# Shaping a nanobody against a helical face of shikimate kinase

A protein surface that mixes hydrophobic side chains with charges and exposed backbone poses a chemical problem: a binder must cover the nonpolar parts without stranding polar groups away from water. The site considered here, on shikimate kinase from Flavobacteriaceae, is such a surface. All structures and outcomes below are computed predictions, unsupported by any affinity measurement.

Target sequence: MRIALVGYMGSGKSTVGRLLAENLGVSFTDLDDYIVARLGQSIPEVFREKGEIYFRKQEHRLLKEWLQSGESGVLALGGGTPCYAGNMELLLAQADAVCYLQVSVPELARRLRQGQESRPLIAHLHPEELPEFIGKHLFERAPFYARAMHVLPADKHSPEELAAQILEKVS

Starting nanobody (VHH): QLQLVESGGGLVQAGGSLRLSCTASGSVYTWGWFRQGPGKEREFVAYILVIIPITYYADSVKGRFTISRDNAKNTLYLQMNSLKSEDTAVYYCAANPAGSPPGAFVWGKGTRVTVSS

A model of the two together, with the target as the first chain:
Amino acid sequence: MRIALVGYMGSGKSTVGRLLAENLGVSFTDLDDYIVARLGQSIPEVFREKGEIYFRKQEHRLLKEWLQSGESGVLALGGGTPCYAGNMELLLAQADAVCYLQVSVPELARRLRQGQESRPLIAHLHPEELPEFIGKHLFERAPFYARAMHVLPADKHSPEELAAQILEKVS
Amino acid sequence: QLQLVESGGGLVQAGGSLRLSCTASGSVYTWGWFRQGPGKEREFVAYILVIIPITYYADSVKGRFTISRDNAKNTLYLQMNSLKSEDTAVYYCAANPAGSPPGAFVWGKGTRVTVSS
Repeated sequence: MRIALVGYMGSGKSTVGRLLAENLGVSFTDLDDYIVARLGQSIPEVFREKGEIYFRKQEHRLLKEWLQSGESGVLALGGGTPCYAGNMELLLAQADAVCYLQVSVPELARRLRQGQESRPLIAHLHPEELPEFIGKHLFERAPFYARAMHVLPADKHSPEELAAQILEKVS
Repeated sequence: QLQLVESGGGLVQAGGSLRLSCTASGSVYTWGWFRQGPGKEREFVAYILVIIPITYYADSVKGRFTISRDNAKNTLYLQMNSLKSEDTAVYYCAANPAGSPPGAFVWGKGTRVTVSS
């Protein structure tokens, strides 16, 4: 059984994914970490040195490899991954479940204020600018996430509750 | 060549209501409203996903504004209630054309809303 989690940064994909994998007795993989390990470079370094087209090709190839491994697991995708290179189509064709952790713009802004300085996309923004940046960025990306097999509103649910909801849907 | 045409702006007293409309010439994935007040940066107001009926609202308008759409007319609405002077802005319709990659969204020309005390 292969379960993919999609959603914006700050939606809790890794936290929910680890709990879900633990409940199912399967592995958890963060796709960005998997890519970094396989390429031997950080994602910003790959973009800078090899360019975006190269990165998206490797991302698609490694996603396909994970999906076709024959092993059960939970995969958390980076926020951009579903939006490019036919990756959402690949997930829908080959994963057993694709779950969108849907979080509102105000709640994402509240969450992302914590540790904002460590996130390259938003580190330079004044905290009052977060809702507009997130609103505009999510406006572009949400159509891809919304194609998920399951959409889970996450604003007022703990990671444990969300993992249990996903477990119920895939059972 | 997606085109968006807004209407419904005007002058209204504080506490009053207006309904904005935006008609699209083609299919869209995400569809919504932004605004730019005098001397301010453009800000997110509300938008809706077309594939599934999920809505997003800015905190400043939640509970007062309601976004909705009419599929038959390919028209997006913004019902604005309990208007305040800080709601004075040019309101822009925005949409992602169906089939477009991220960042390819289109803007309307805007409709002006003025809220007087």

Numbering is sequential along each chain and follows no antibody scheme. Initially, nanobody residues Thr30, Phe34, Tyr47, Ala94, Asn96 and Phe105 all contact target Phe139. Each trial mutates the parent, meaning the best nanobody so far, and is compared with it.

## 1. G103R

G103R scores below the parent. Gly103 only grazes target Glu140, whereas arginine rests against it. Although the charges are complementary, no salt bridge appears, and the contact may not repay the loss of glycine's backbone freedom.

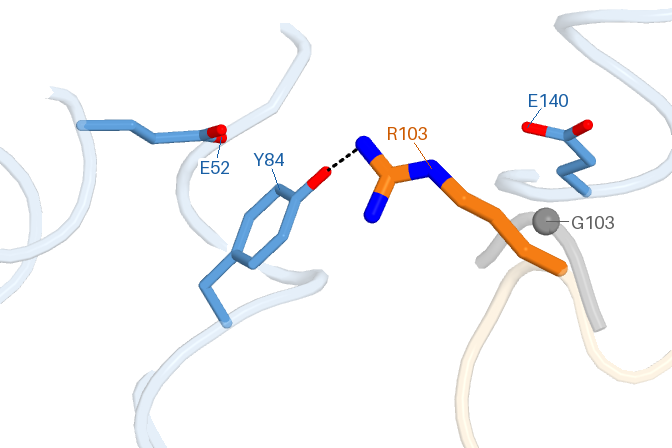
G103R near target Glu52, Tyr84 and Glu140, with the old residue gray, the new one orange and the target's residues blue. Only one of the repeated predictions is pictured each time, with dashes for its possible hydrogen bonds; the text goes by what most predictions agree on, which may be fewer bonds.

## 2. P102H

P102H brings a large predicted loss. Pro102 lies against target Cys83 and Phe144, while the histidine variant cannot be placed reliably. A compact, rigid ring may suit this nonpolar patch better than a larger, polar one.

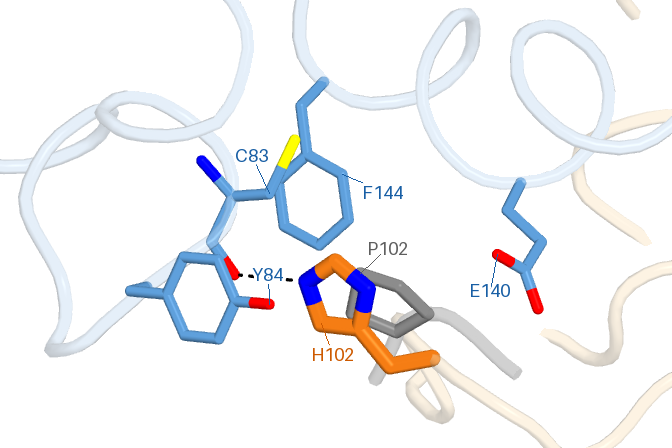
P102H beside target Cys83, Tyr84, Glu140 and Phe144.

## 3. N96T

N96T scores about level with the parent and is not retained. Asn96 hydrogen-bonds to the backbone of target Phe139, whereas threonine simply packs against that residue. Nanobody Phe44 also loses its backbone hydrogen bond to target Glu132. Either these bonds contribute little, or the new packing offsets them.

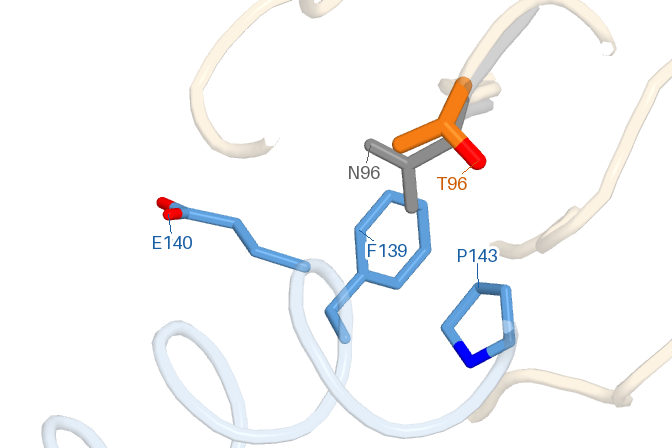
N96T with target Phe139, Glu140 and Pro143.

## 4. T30M

The predicted effect of T30M is strongly negative. Thr30 touches target Phe139 and Pro143 and hydrogen-bonds to the Phe139 backbone. Methionine gives no dependable model of the complex; its longer chain may not fit where the proteins approach so closely.

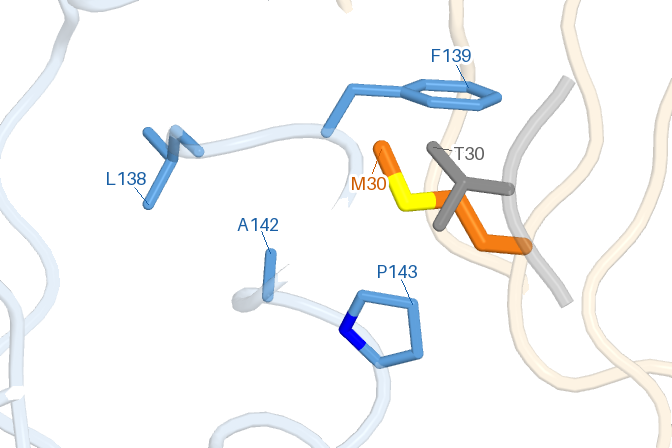
T30M near target Leu138, Phe139, Ala142 and Pro143.

## 5. T30E

With T30E, the nanobody is predicted to bind far worse. Threonine's contacts with target Phe139 and Pro143 give way to an uncertain binding arrangement. Glutamate, like methionine, is longer than threonine, and it would probably also bury a charge against nonpolar rings.

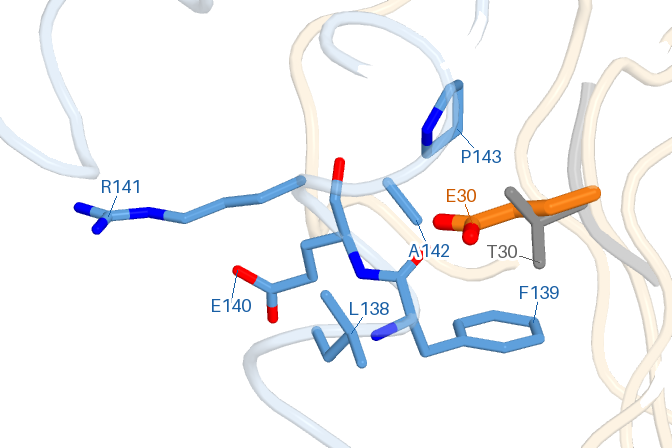
T30E laid onto the parent's pose, with target Leu138, Phe139, Glu140, Arg141, Ala142 and Pro143.

## 6. G32T

G32T scores far below the parent. Gly32 makes only marginal contact with target Phe139, yet the threonine variant has no trustworthy placement. Glycine's contribution may be the room it leaves for the target's ring.

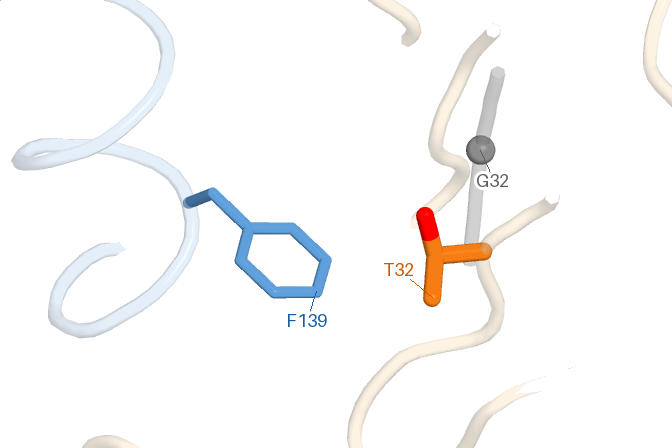
G32T beside target Phe139.

## 7. Y47Q and F105W

Together, Y47Q and F105W produce a large predicted loss. Tyr47 packs against target Gly135 and Phe139 and hydrogen-bonds to the backbone of both, while Phe105 meets target Phe139 and Glu140. The variant's contacts cannot be assigned with confidence. Lost aromatic packing or added bulk could be responsible, and this trial cannot separate them.

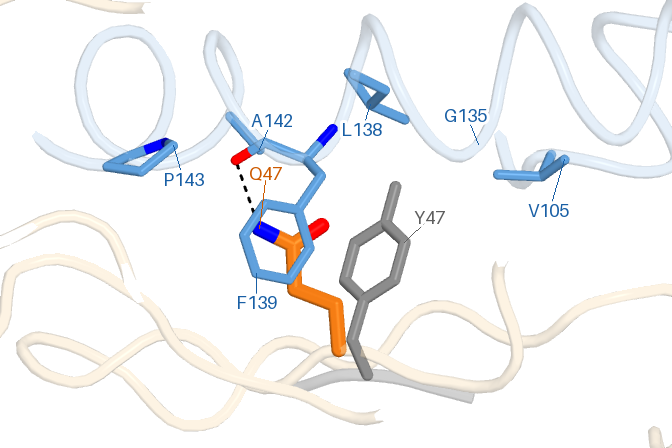
Y47Q with target Val105, Gly135, Leu138, Phe139, Ala142 and Pro143.

## 8. G32M

G32M has a strongly negative predicted effect. Replacing the glycine that skims target Phe139 again leaves no reliable complex. Since both flexible methionine and small threonine fare badly, lack of space is the likely cause.

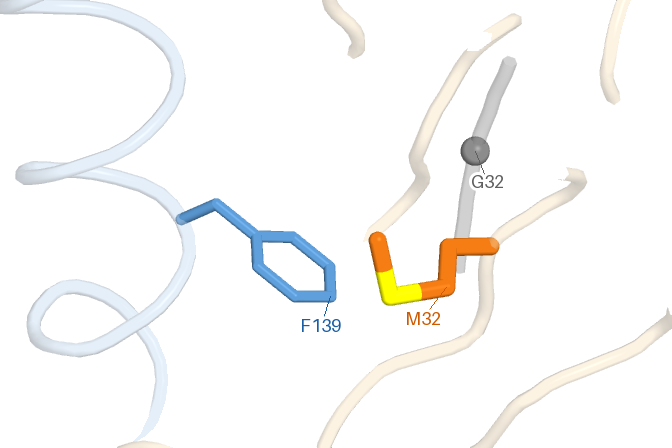
G32M beside target Phe139.

## 9. F105T

F105T gives a large predicted gain and becomes the parent. Phe105 contacts target Phe139 and Glu140, whereas threonine keeps only the Phe139 contact. The smaller side chain may relieve crowding or leave the carboxylate better hydrated, so less contact need not mean a poorer interface.

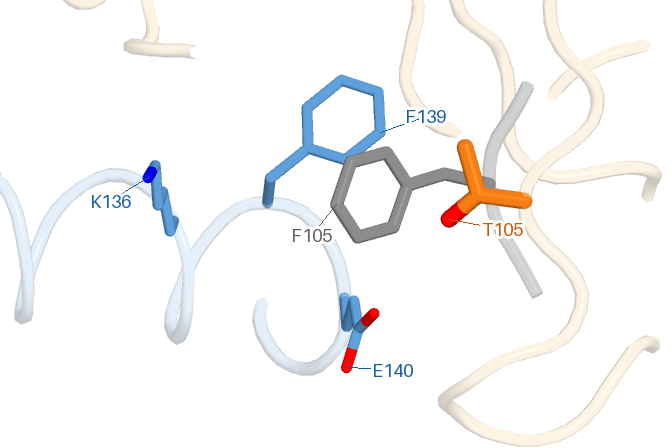
F105T near target Lys136, Phe139 and Glu140.

## 10. P102W

P102W scores far below the new parent. Proline here rests on target Cys83, Tyr84 and Phe144, but tryptophan, despite its size, merely brushes Cys83 and Phe144. Nanobody Asn96 also shifts its packing from target Phe139 to Pro143, suggesting that the indole displaces the binder.

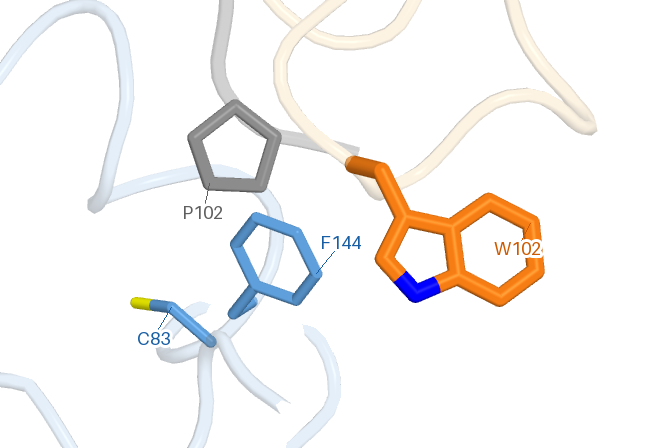
P102W with target Cys83 and Phe144, the parent laid onto the new pose.

## 11. T30I and I51R

The combination of T30I and I51R is predicted to bind better, and both mutations are carried forward. Ile30 gives up threonine's hydrogen bond but still packs against target Phe139 and Pro143, perhaps because it shares threonine's β-branched shape.

Ile51 scarcely reaches target Pro143, Ala146 and Arg147, whereas Arg51 lies against Arg147 despite their like charges. Nanobody Leu49 gains contact with target Pro143 and Ala146, and nanobody Tyr56 loses target Val105. Neither mutation can be credited alone.

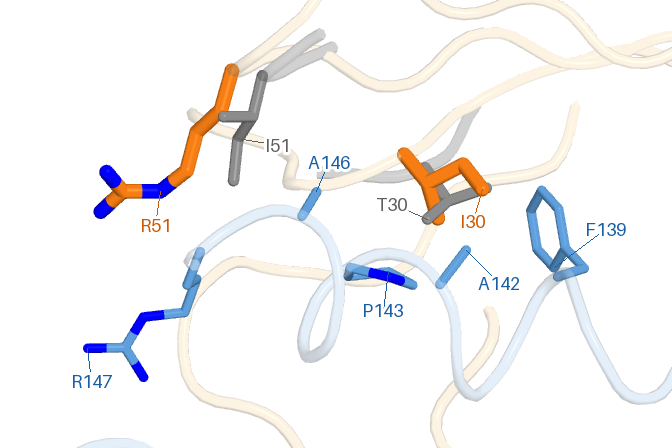
T30I and I51R with target Phe139, Ala142, Pro143, Ala146 and Arg147.

## 12. Y29D

The predicted effect of Y29D is positive, and the mutation joins the parent. Tyrosine and aspartate both touch target Pro143, so the contacts do not explain the gain. An aromatic ring appears unnecessary here.

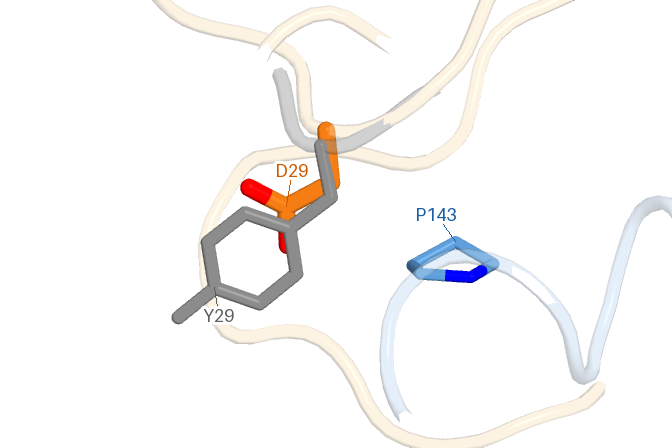
Y29D beside target Pro143.

## 13. S100L and P102F

S100L with P102F yields a predicted loss. Ser100 lightly touches target Phe144, while leucine finds no lasting partner. Phe102 keeps proline's contacts with target Tyr84 and Phe144 and adds Cys83, Glu140 and Arg141. An exposed leucine or the loss of proline's rigidity might outweigh this broader coverage.

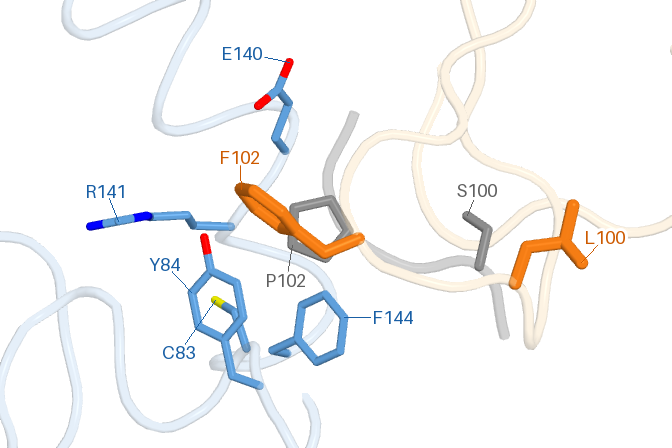
S100L and P102F with target Cys83, Tyr84, Glu140, Arg141 and Phe144.

## 14. T105Y

T105Y is predicted to bind far worse. Tyrosine retains threonine's contact with target Phe139 and adds Glu140. Elsewhere, nanobody Phe44 moves from target Val105 and Gly135 to Lys136, and nanobody Tyr47 loses its hydrogen bond to target Gly135. Nanobody Arg51 and Tyr56 gain target Ala146 and Val105, respectively, but the ring seems to force a poorer fit overall.

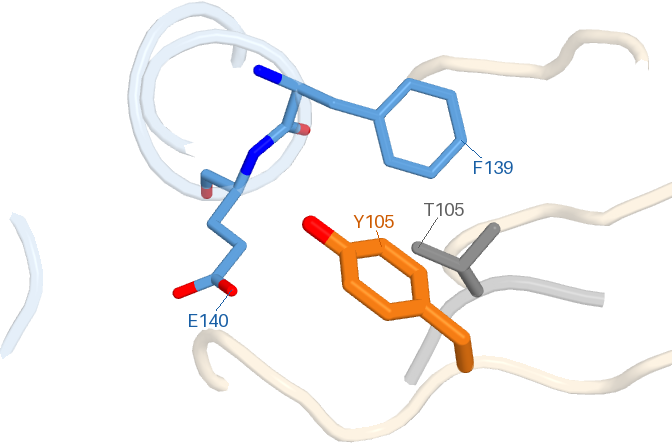
T105Y near target Phe139 and Glu140.

## 15. T105W

A large predicted loss follows T105W. Where threonine meets only target Phe139, tryptophan also reaches Lys136 and Glu140 and hydrogen-bonds to the latter. Nanobody Ala94, however, loses target Phe139. Phenylalanine, tyrosine and tryptophan all score far below threonine, which points to excess bulk.

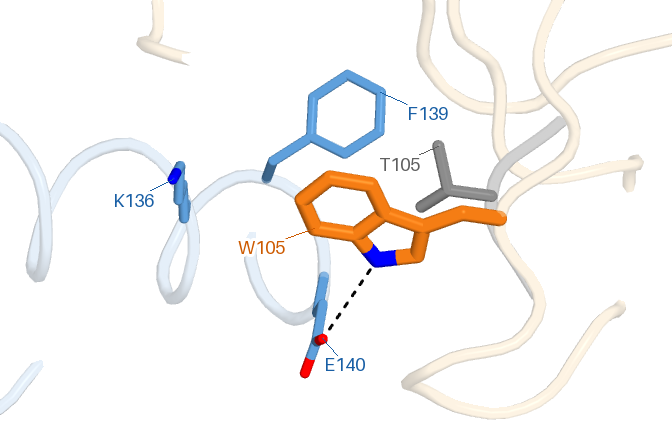
T105W near target Lys136, Phe139 and Glu140.

## 16. G103I

G103I scores below the parent. Glycine's faint contact with target Glu140 disappears, and isoleucine forms no persistent replacement. Nanobody Asn96 loses its hydrogen bond to target Phe139, and nanobody Pro102 leaves target Tyr84. As with arginine, a side chain here may disturb the loop's shape.

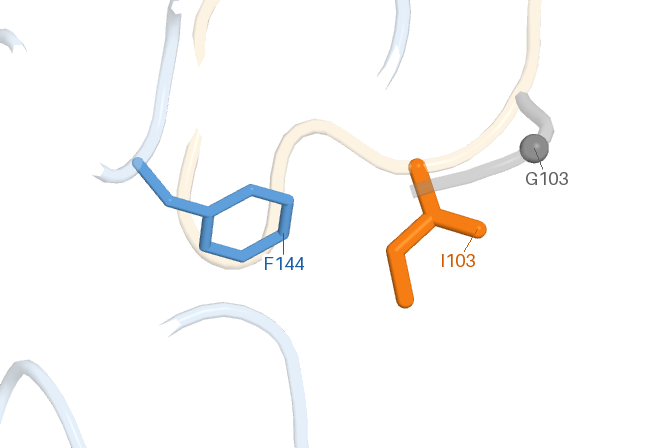
G103I with target Phe144, the parent laid onto the new pose.

## 17. N96V and A98I

N96V with A98I is predicted to be roughly neutral, so the parent stands. Valine keeps asparagine's packing against target Phe139 but lacks its hydrogen bond, and neither alanine nor isoleucine at nanobody position 98 steadily engages the target. New hydrogen bonds to target Glu140, from nanobody Thr105 and the Gly103 backbone, may compensate.

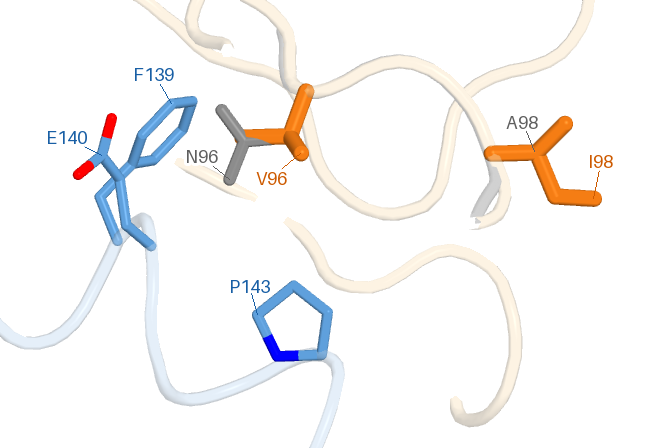
N96V and A98I with target Phe139, Glu140 and Pro143.

## 18. I54H

For I54H, the predicted effect is strongly negative. Both side chains lie against target Gln102, so the local contact does not explain the loss. Further away, nanobody Phe44 loses its packing and Tyr47 its hydrogen bond at target Gly135. This suggests a shift of the binder that costs more than is saved by separating the like charges of nanobody Glu43 and target Glu132.

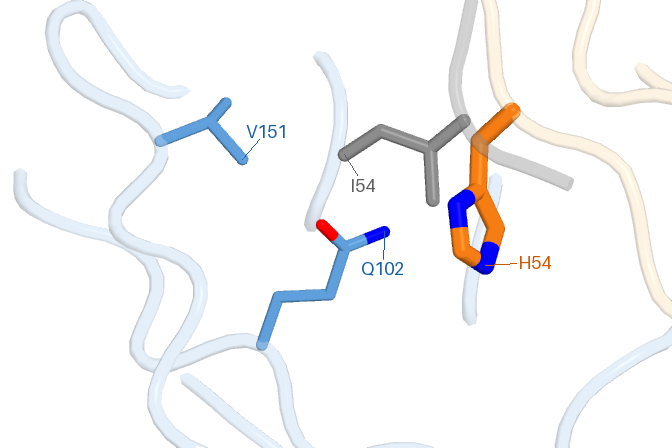
I54H near target Gln102 and Val151.

## The resulting design and the target's preferences

The best design carries Y29D, T30I, I51R and F105T. It scores far above the starting nanobody, and its interface is modelled with confidence.

Final sequence: QLQLVESGGGLVQAGGSLRLSCTASGSVDIWGWFRQGPGKEREFVAYILVRIPITYYADSVKGRFTISRDNAKNTLYLQMNSLKSEDTAVYYCAANPAGSPPGATVWGKGTRVTVSS

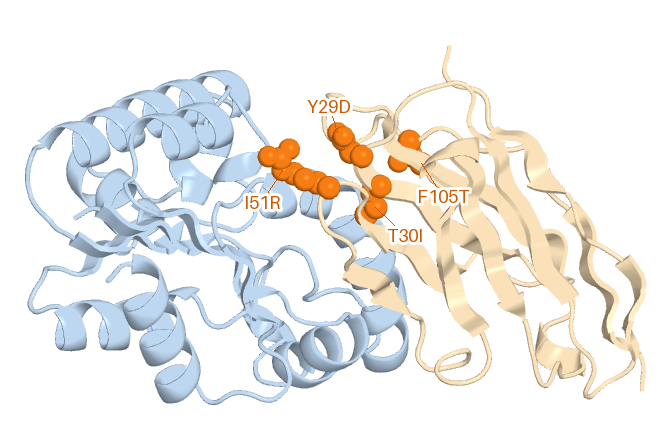
The final complex, with the target pale blue, the nanobody pale orange and the side chains changed from the start as orange spheres.

The predictions favor a binder that encloses target Phe139 without crowding it. Nanobody Ile30, Phe34, Tyr47, Ala94, Asn96 and Thr105 form this enclosure, with Gly32 apparently leaving room and Tyr47 hydrogen-bonding to the target backbone. Around it, nanobody Phe44, Leu49 and Ile52 supply hydrophobic packing, and Tyr56 hydrogen-bonds to target Tyr100, although no trial tests these four.

On the nanobody, the clearest preference is for small threonine over an aromatic ring at position 105. The predictions also favor a β-branched residue at 30, glycine at 32 and 103, proline at 102, isoleucine over histidine at 54, and aspartate over tyrosine at 29. Arg51 is supported only together with Ile30, while position 96 appears to tolerate other small side chains.

They disfavor long side chains at 30 and added bulk at 32, 102, 103 and 105. On this surface, extra contacts do not by themselves improve predicted binding, and preserving the close fit around target Phe139 seems to matter more.